# Mutations in a nanobody designed against a Streptomyces MmpS protein

The target is an MmpS family membrane protein from Streptomyces. The site is a group of β-strands and their adjoining loops, offering both nonpolar side chains and backbone groups available for hydrogen bonding.

Target sequence: MTIHDPHRPGEGMVTFRVTGQGVDDLTYAVQAPGDSGSEEQVTRPELPWFVVTEARGVGAMPMLTLTLDGPDAYAECEILTDGAPAVRGTVHGPAATAVFMARAAAS

Starting nanobody (VHH) sequence: QLQLQESGPGLVKPSETLSLTCTVSGGSISNRLYIWGWIRQPPGKGLEWIGDINYSGYPFYNPSLENRVTISVDTSKNQFSLKLSSVTAADTAVYYCARGESTKSSGRALDVRGQGTLVTVSS

Computed backbone of the complex, before any changes:
């Protein structure tokens, strides 16, 4: 397994985590200054769901958007940067849209 | 019950300034517990955070837009606003106003509360 190299400036590890039920759609990205980044969309993800990705560039901003649908829908969301919680929150249905963002590059 | 309503022109010419206002009702923009923000969704793309502002007028901006964006508050009208200068076709999007909690530090969570307004950048 290749270990992520934390000594390179402007690069880091971002974890997006979602638990709960009734998530209709989620989109995640790590946006950099002057660039919207690449967006990844997951329709009706199986929960619990997570992904680990790289933060690119100094000032990169991890962003998670999700929509809920259903009478018992709710979600707990976290963004972790280099293993540490950067933002956490909950969203309750039956229909809701929320946006979570964090600053991945603390320098 | 909190309500956020976007208003502004739906058509803006390239190189000009996009200007939107969000009117807050059912709550006070001066409440120290909250931040007030703008989010947009270009056609066929995900939501993009533009920036937010707290009760005292201190803004935070998306680094990718910060040289073109100004967010301000008007407490007497219970409104906050967005100006985005030098627009191009890439700025065509549905623009939403949102509220979040005024908490510390490295992260922000915004609840999209407005119904959204389409702004088209076109000659």

All structures and binding outcomes here are computer predictions rather than measurements. Residues are numbered sequentially along each chain, without an antibody numbering scheme. Each step mutates the parent, meaning the best design so far, and residues belong to the binder unless labelled as the target's.

In the starting design, CDR3 residues R108 and L110 pair through their backbones with target M101 and V99, while A109 and V112 lie against target F100 and T97. Framework residues I39, L47 and W49 together cover target T65, V99 and M101.

## Step 1. R108F

R108 in CDR3 shares a backbone hydrogen bond with target M101 and rests against it. With phenylalanine here, predicted affinity rises, and the variant becomes the parent.

F108 keeps both contacts and also reaches target R103, which gains a salt bridge with binder D52 and contact with binder F60. G107 now pairs with the backbone of target A86. Removing a positive charge probably lets the target's arginine settle into the interface.

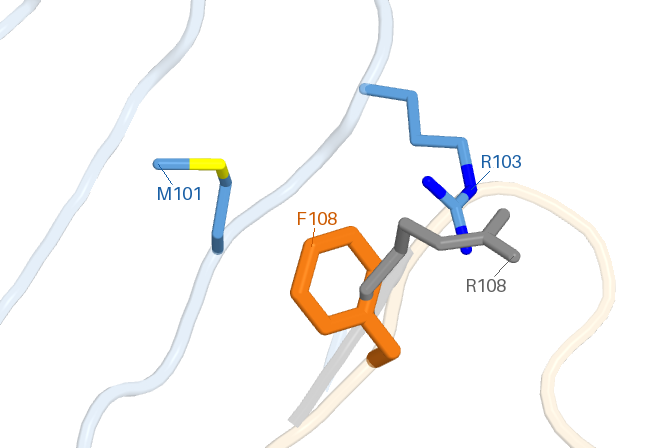
R108F beside target M101 and R103, with the old side chain gray, the new one orange and target residues blue. Here and below, any dashes link polar atoms that lie close in one sampled model; the description keeps to bonds found in a majority of the models.

## Step 2. K104H + F108Q

K104 in CDR3 has no stable partner, whereas F108 touches target M101 and R103. The variant scores level with the parent, which is retained.

H104 stays unengaged, and Q108 makes the same contacts as phenylalanine. This suggests that position 108 does not need an aromatic ring.

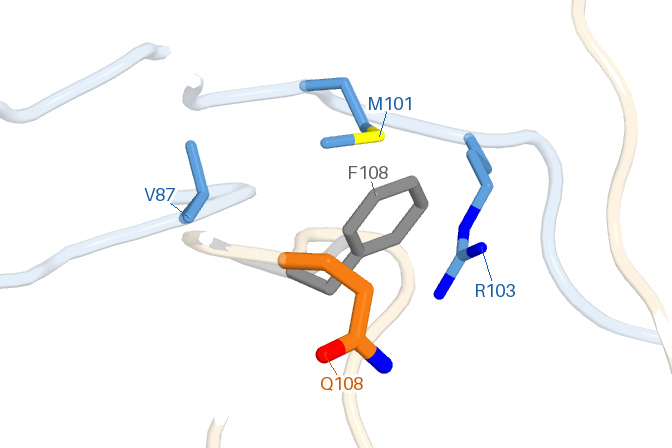
F108Q with target V87, M101 and R103.

## Step 3. D52N

D52 in CDR2 forms the salt bridge with target R103. Predicted binding is essentially unchanged with the neutral amide, and the parent stays.

N52 makes no lasting target contact, so the salt bridge appears dispensable, perhaps because its attraction barely repays the cost of shedding water.

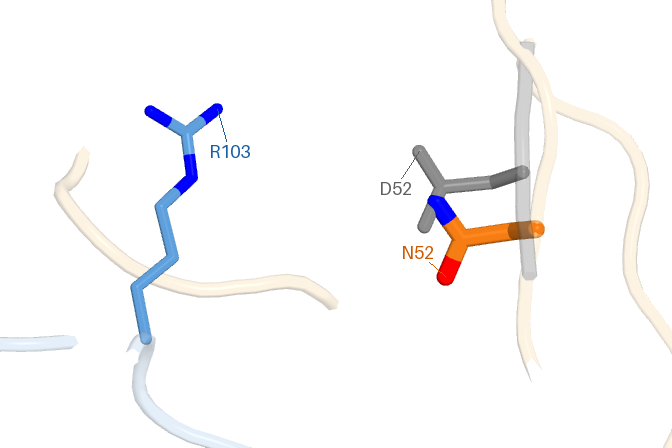
D52N near target R103.

## Step 4. S105W + D111R

In CDR3, S105 has no steady contact and D111 only grazes target T97. The double mutant is a far better predicted binder and becomes the parent.

The pose shifts. W105 spreads over target P85, A86, V87 and R88, and R111 donates a hydrogen bond to the backbone of target T90. Framework L47 and W49 also gain contacts. Both the added buried surface and the new bond plausibly help, but this step cannot separate them.

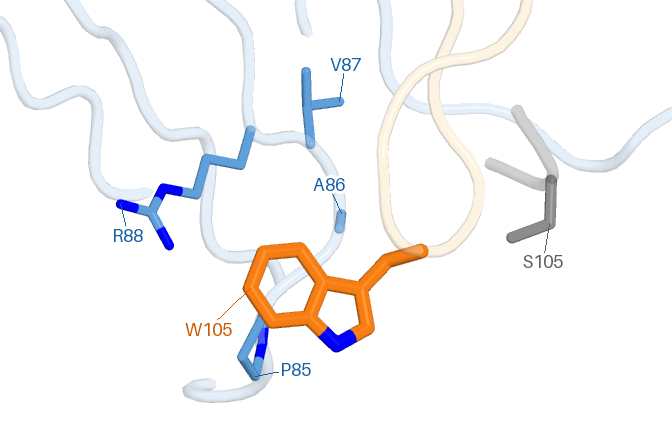
S105W against target P85 to R88, with the old binder laid onto the new pose.

## Step 5. K104T + W105F

K104 skims target A86, V87 and R88, the stretch that W105 covers. The variant scores above the parent and replaces it.

T104 still touches only lightly, and F105 keeps target P85, A86 and R88. The smaller ring may fit better, or removing lysine may ease repulsion from target R88; the contacts do not settle which.

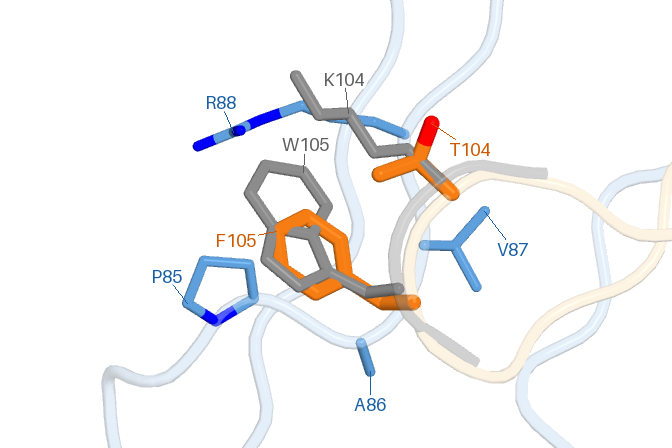
W105F and K104T beside target P85 to R88.

## Step 6. T103S + S106R

T103 in CDR3 sits against target V87 and F100, and S106 hydrogen-bonds to the backbone of target A86. Predicted affinity falls sharply, and the pair is discarded.

R106 keeps a backbone bond and reaches target T81, but S103 loses both of threonine's contacts. The missing methyl group is a likely cause, although the bulky arginine may contribute.

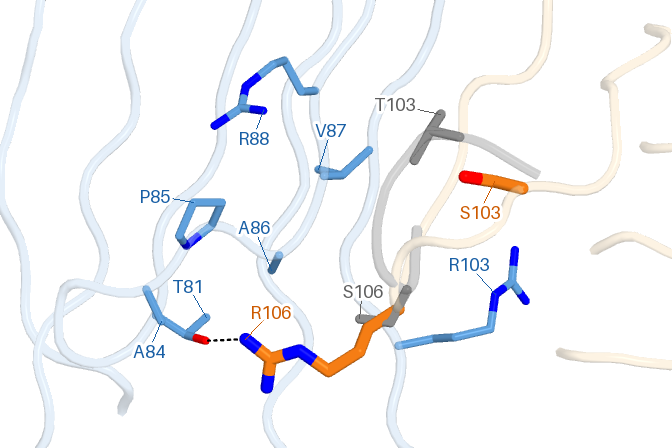
S106R and T103S among target residues including T81, A86 and V87.

## Step 7. F105I + S106Y

F105 covers target P85, A86 and R88, next to the bonds between S106 and target A86. Predicted binding is weaker, so the parent stands.

I105 disengages, Y106 takes over much of its patch, and T103 loses target V87 and F100. The tyrosine seems to rearrange the loop at its neighbours' expense.

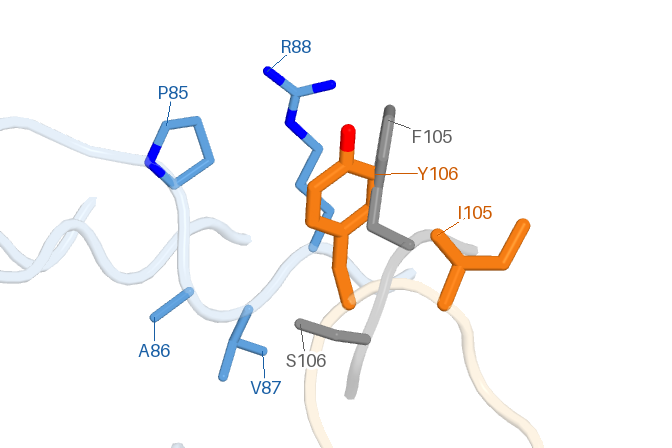
S106Y and F105I at target P85 to R88, with the old binder laid onto the new pose.

## Step 8. I35D + D52W

I35 in CDR1 lies at the fringe of target M101 and R103, and D52 pairs with that arginine. The variant scores about the same as the parent and is not adopted.

Neither new residue holds a target contact. The pose shifts and T104 gains a backbone bond to target R88, which may offset the contacts lost.

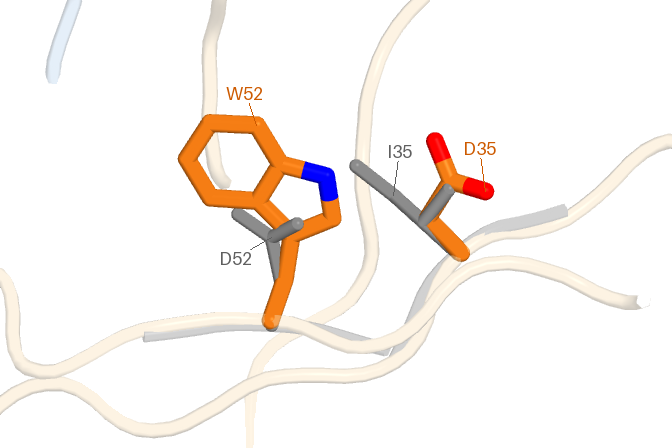
D52W and I35D, with the old binder laid onto the new pose and no target residue close enough to draw.

## Step 9. D52L

The aspartate paired with target R103 now changes to leucine. This is a much poorer predicted binder, and D52 stays.

L52 only brushes target M101, binder Y58 and F60 leave target A106, and T103 leaves target F100. Because asparagine and tryptophan also give up the salt bridge without penalty, these wider losses are the likelier explanation.

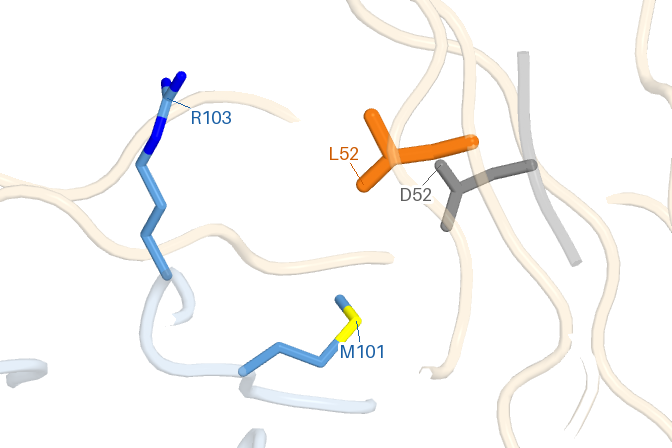
D52L near target M101 and R103.

## Step 10. G107S + V112W

In CDR3, G107 pairs with the backbone of target A86, while V112 both pairs with and rests on target T97. The variant scores far below the parent and is dropped.

Both backbone bonds disappear, W112 finds no stable partner, and T103 loses its contacts. Either larger side chain could be pushing the loop out of alignment.

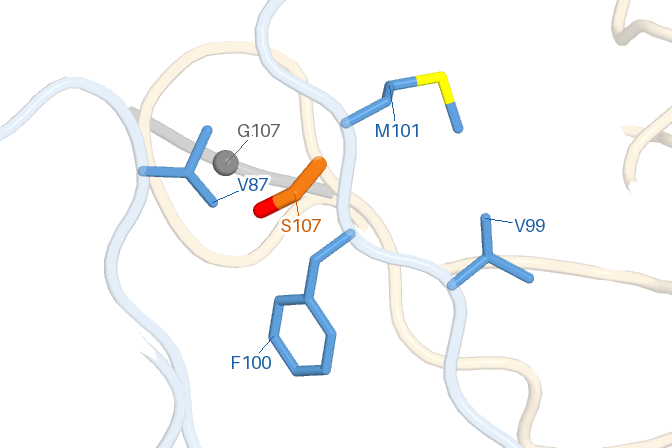
G107S near target V87 and V99 to M101, with the old binder laid onto the new pose.

## Step 11. T104W + F105I

T104 lightly touches target A86 to R88, and F105 lies on target P85, A86 and R88. Predicted affinity falls, leaving the parent in place.

W104 meets target R88 and I105 keeps the ring's partners, but T103 slips off target V87. Both variants containing I105 fare worse, which hints that a flat ring suits this patch, though neither isolates the mutation.

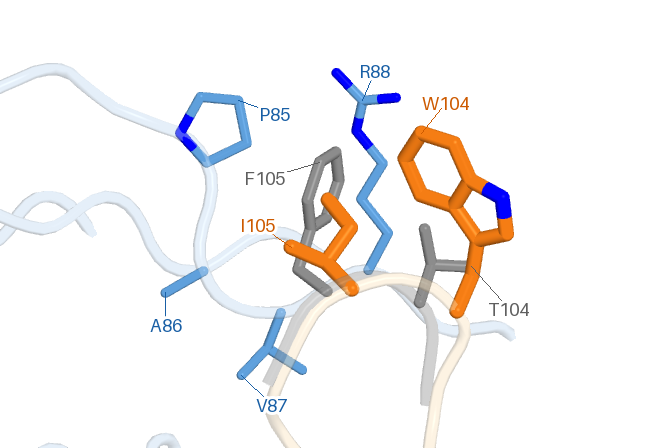
F105I and T104W against target P85 to R88.

## Step 12. T103S + F108Y

T103 contacts target V87 and F100, while the F108 ring touches target R103 and A105. Predicted binding is much weaker, and neither mutation is kept.

Y108 adds a hydrogen bond to target R103, yet S103 again disengages and F105 loses target P85 and R88. The parallel with step 6 points toward the loss of threonine.

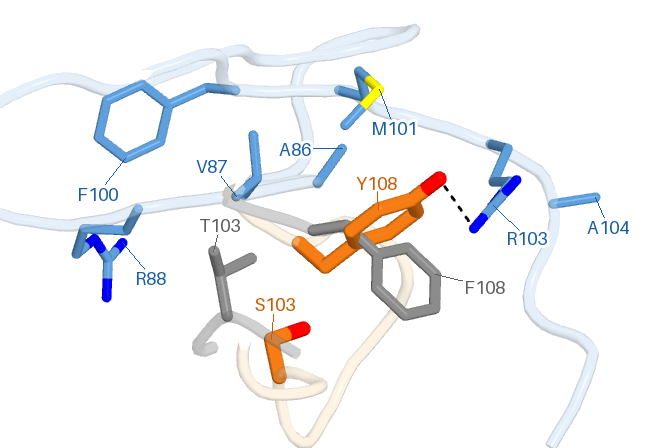
F108Y and T103S with target residues including V87, F100, M101 and R103.

## Step 13. S106G + F108Q

S106 bonds to the backbone of target A86, and F108 pairs with target M101 while touching target R103 and A105. The result is a better predicted binder and the new parent.

G106 gives up serine's hydrogen bonds, while Q108 retains the backbone pairing and the contact with target A105. The contacts alone do not explain the gain. Since F108Q is part of a neutral pair in step 2, glycine's backbone freedom may be relaxing the loop.

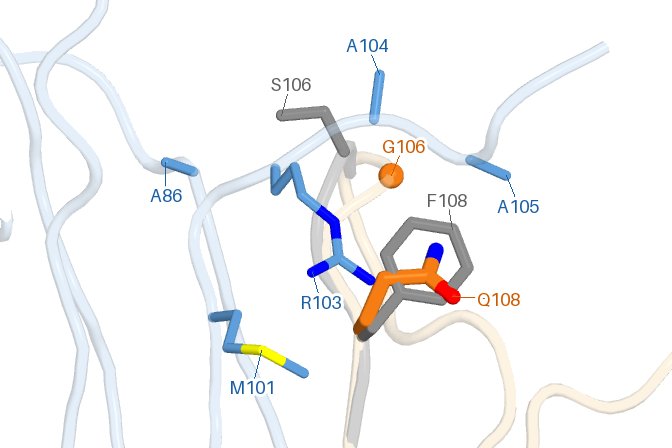
F108Q and S106G with target A86, M101 and R103 to A105.

## Step 14. L110P

L110 in CDR3 pairs backbone to backbone with target V99. The proline variant scores far below the parent and is rejected.

No reliable bound arrangement emerges. Proline lacks an amide hydrogen and constrains the chain, so it probably breaks the strand pairing.

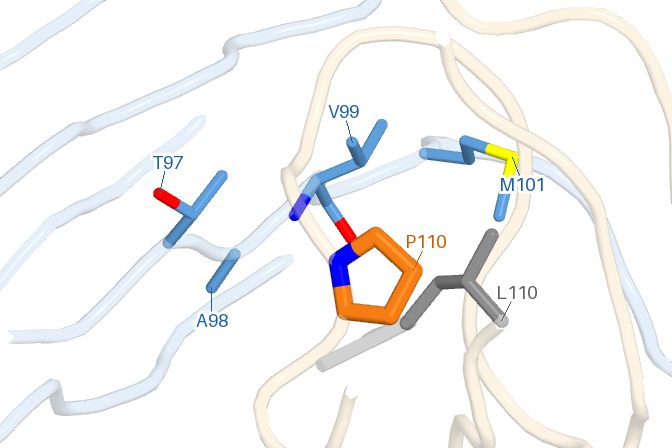
L110P laid onto the earlier design's pose, beside target T97, A98, V99 and M101.

## Step 15. T103Q

T103, nestled against target V87 and F100, is mutated alone. Predicted affinity falls steeply, and threonine is retained.

Q103 makes no steady contact, and Y58 and F60 lose target A106. Together with the serine variants, this suggests that the nonpolar spot favors a compact, branched side chain.

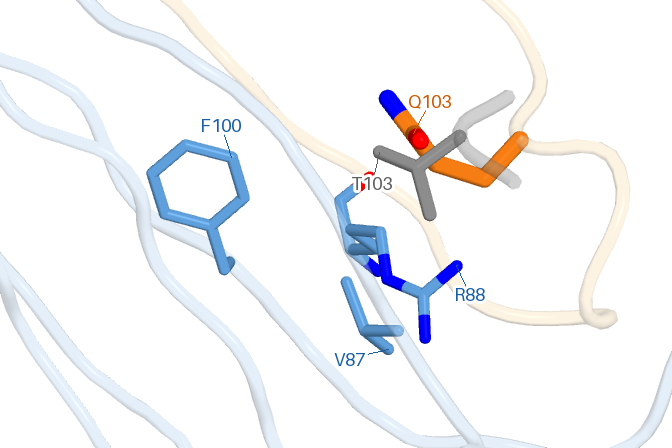
T103Q near target V87, R88 and F100.

## Step 16. D52E + F105R

D52 bridges to target R103, and F105 covers target P85, A86 and R88. The variant is a far poorer predicted binder and is set aside.

E52 preserves the salt bridge, but R105 barely reaches target R88 and A105, and Y58 and F60 leave target A106. Replacing a ring with a positive charge near a target arginine is probably costly, though the longer acid may also disturb CDR2.

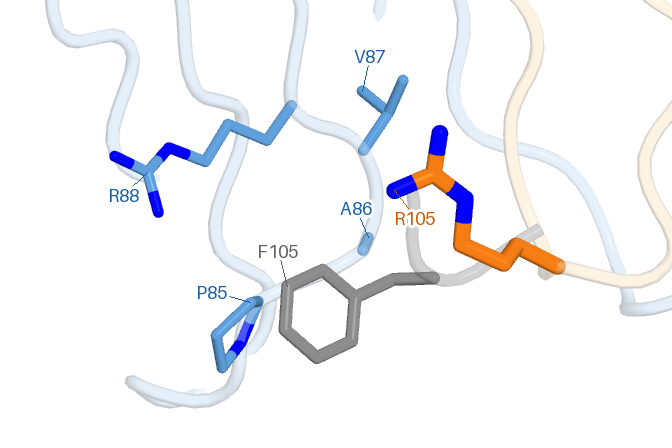
F105R beside target P85 to R88.

## Step 17. Q108R + R111D

Q108 pairs with target M101 and touches target A105, while R111 bonds to the backbone of target T90. Restoring both starting residues makes predicted binding much weaker, so the parent is kept.

R108 maintains the backbone pairing, but the bridge from D52 to target R103 is lost, and D111 merely grazes target T97. This mirrors steps 1 and 4, suggesting that both reversions may contribute.

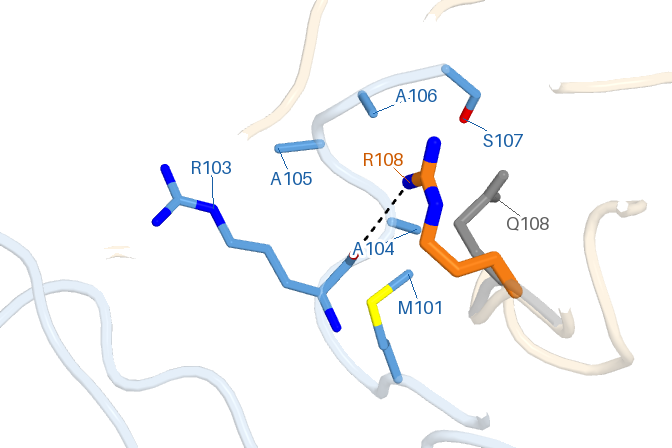
Q108R with target M101 and R103 to S107.

## The final design and what the target favors

The best design comes from step 13. It carries K104T + S105F + S106G + R108Q + D111R relative to the start, scores far above it, and has a confidently predicted interface.

Final sequence: QLQLQESGPGLVKPSETLSLTCTVSGGSISNRLYIWGWIRQPPGKGLEWIGDINYSGYPFYNPSLENRVTISVDTSKNQFSLKLSSVTAADTAVYYCARGESTTFGGQALRVRGQGTLVTVSS

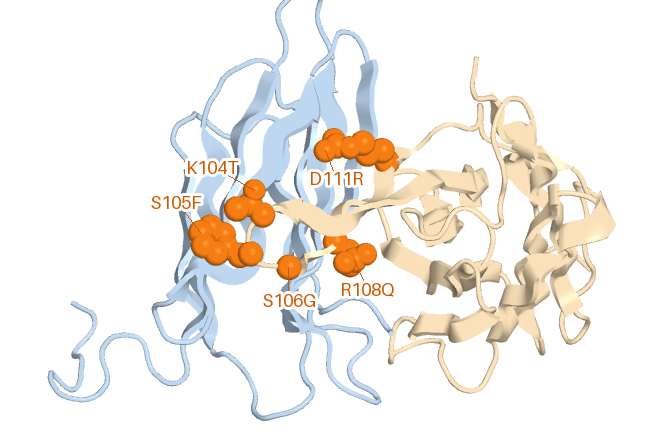
The final complex, with the target pale blue, the binder pale orange and side chains that differ from the start as orange spheres.

The predictions favor a CDR3 that runs as a strand along the target, with the backbones of positions 108, 110 and 112 bonded to target M101, V99 and T97. Nonpolar framework residues I39, L47 and W49 cover the adjacent sheet, and CDR2 residues Y58 and F60 meet target A106.

The preferred side chains are threonine at 103, against target V87 and F100, and an aromatic ring at 105, over target P85, A86 and R88. Position 108 does best with an uncharged residue such as glutamine or phenylalanine. Threonine at 104, glycine at 106 and an arginine at 111 that reaches target T90 are also favored, although each is tested only alongside another mutation. The salt bridge at 52 appears optional, but leucine there is poorly tolerated.

The predictions disfavor proline at 110, serine or glutamine at 103, and arginine at 108. On the less direct evidence of paired mutations, they also disfavor isoleucine or arginine at 105 and added bulk at 106, 107 or 112.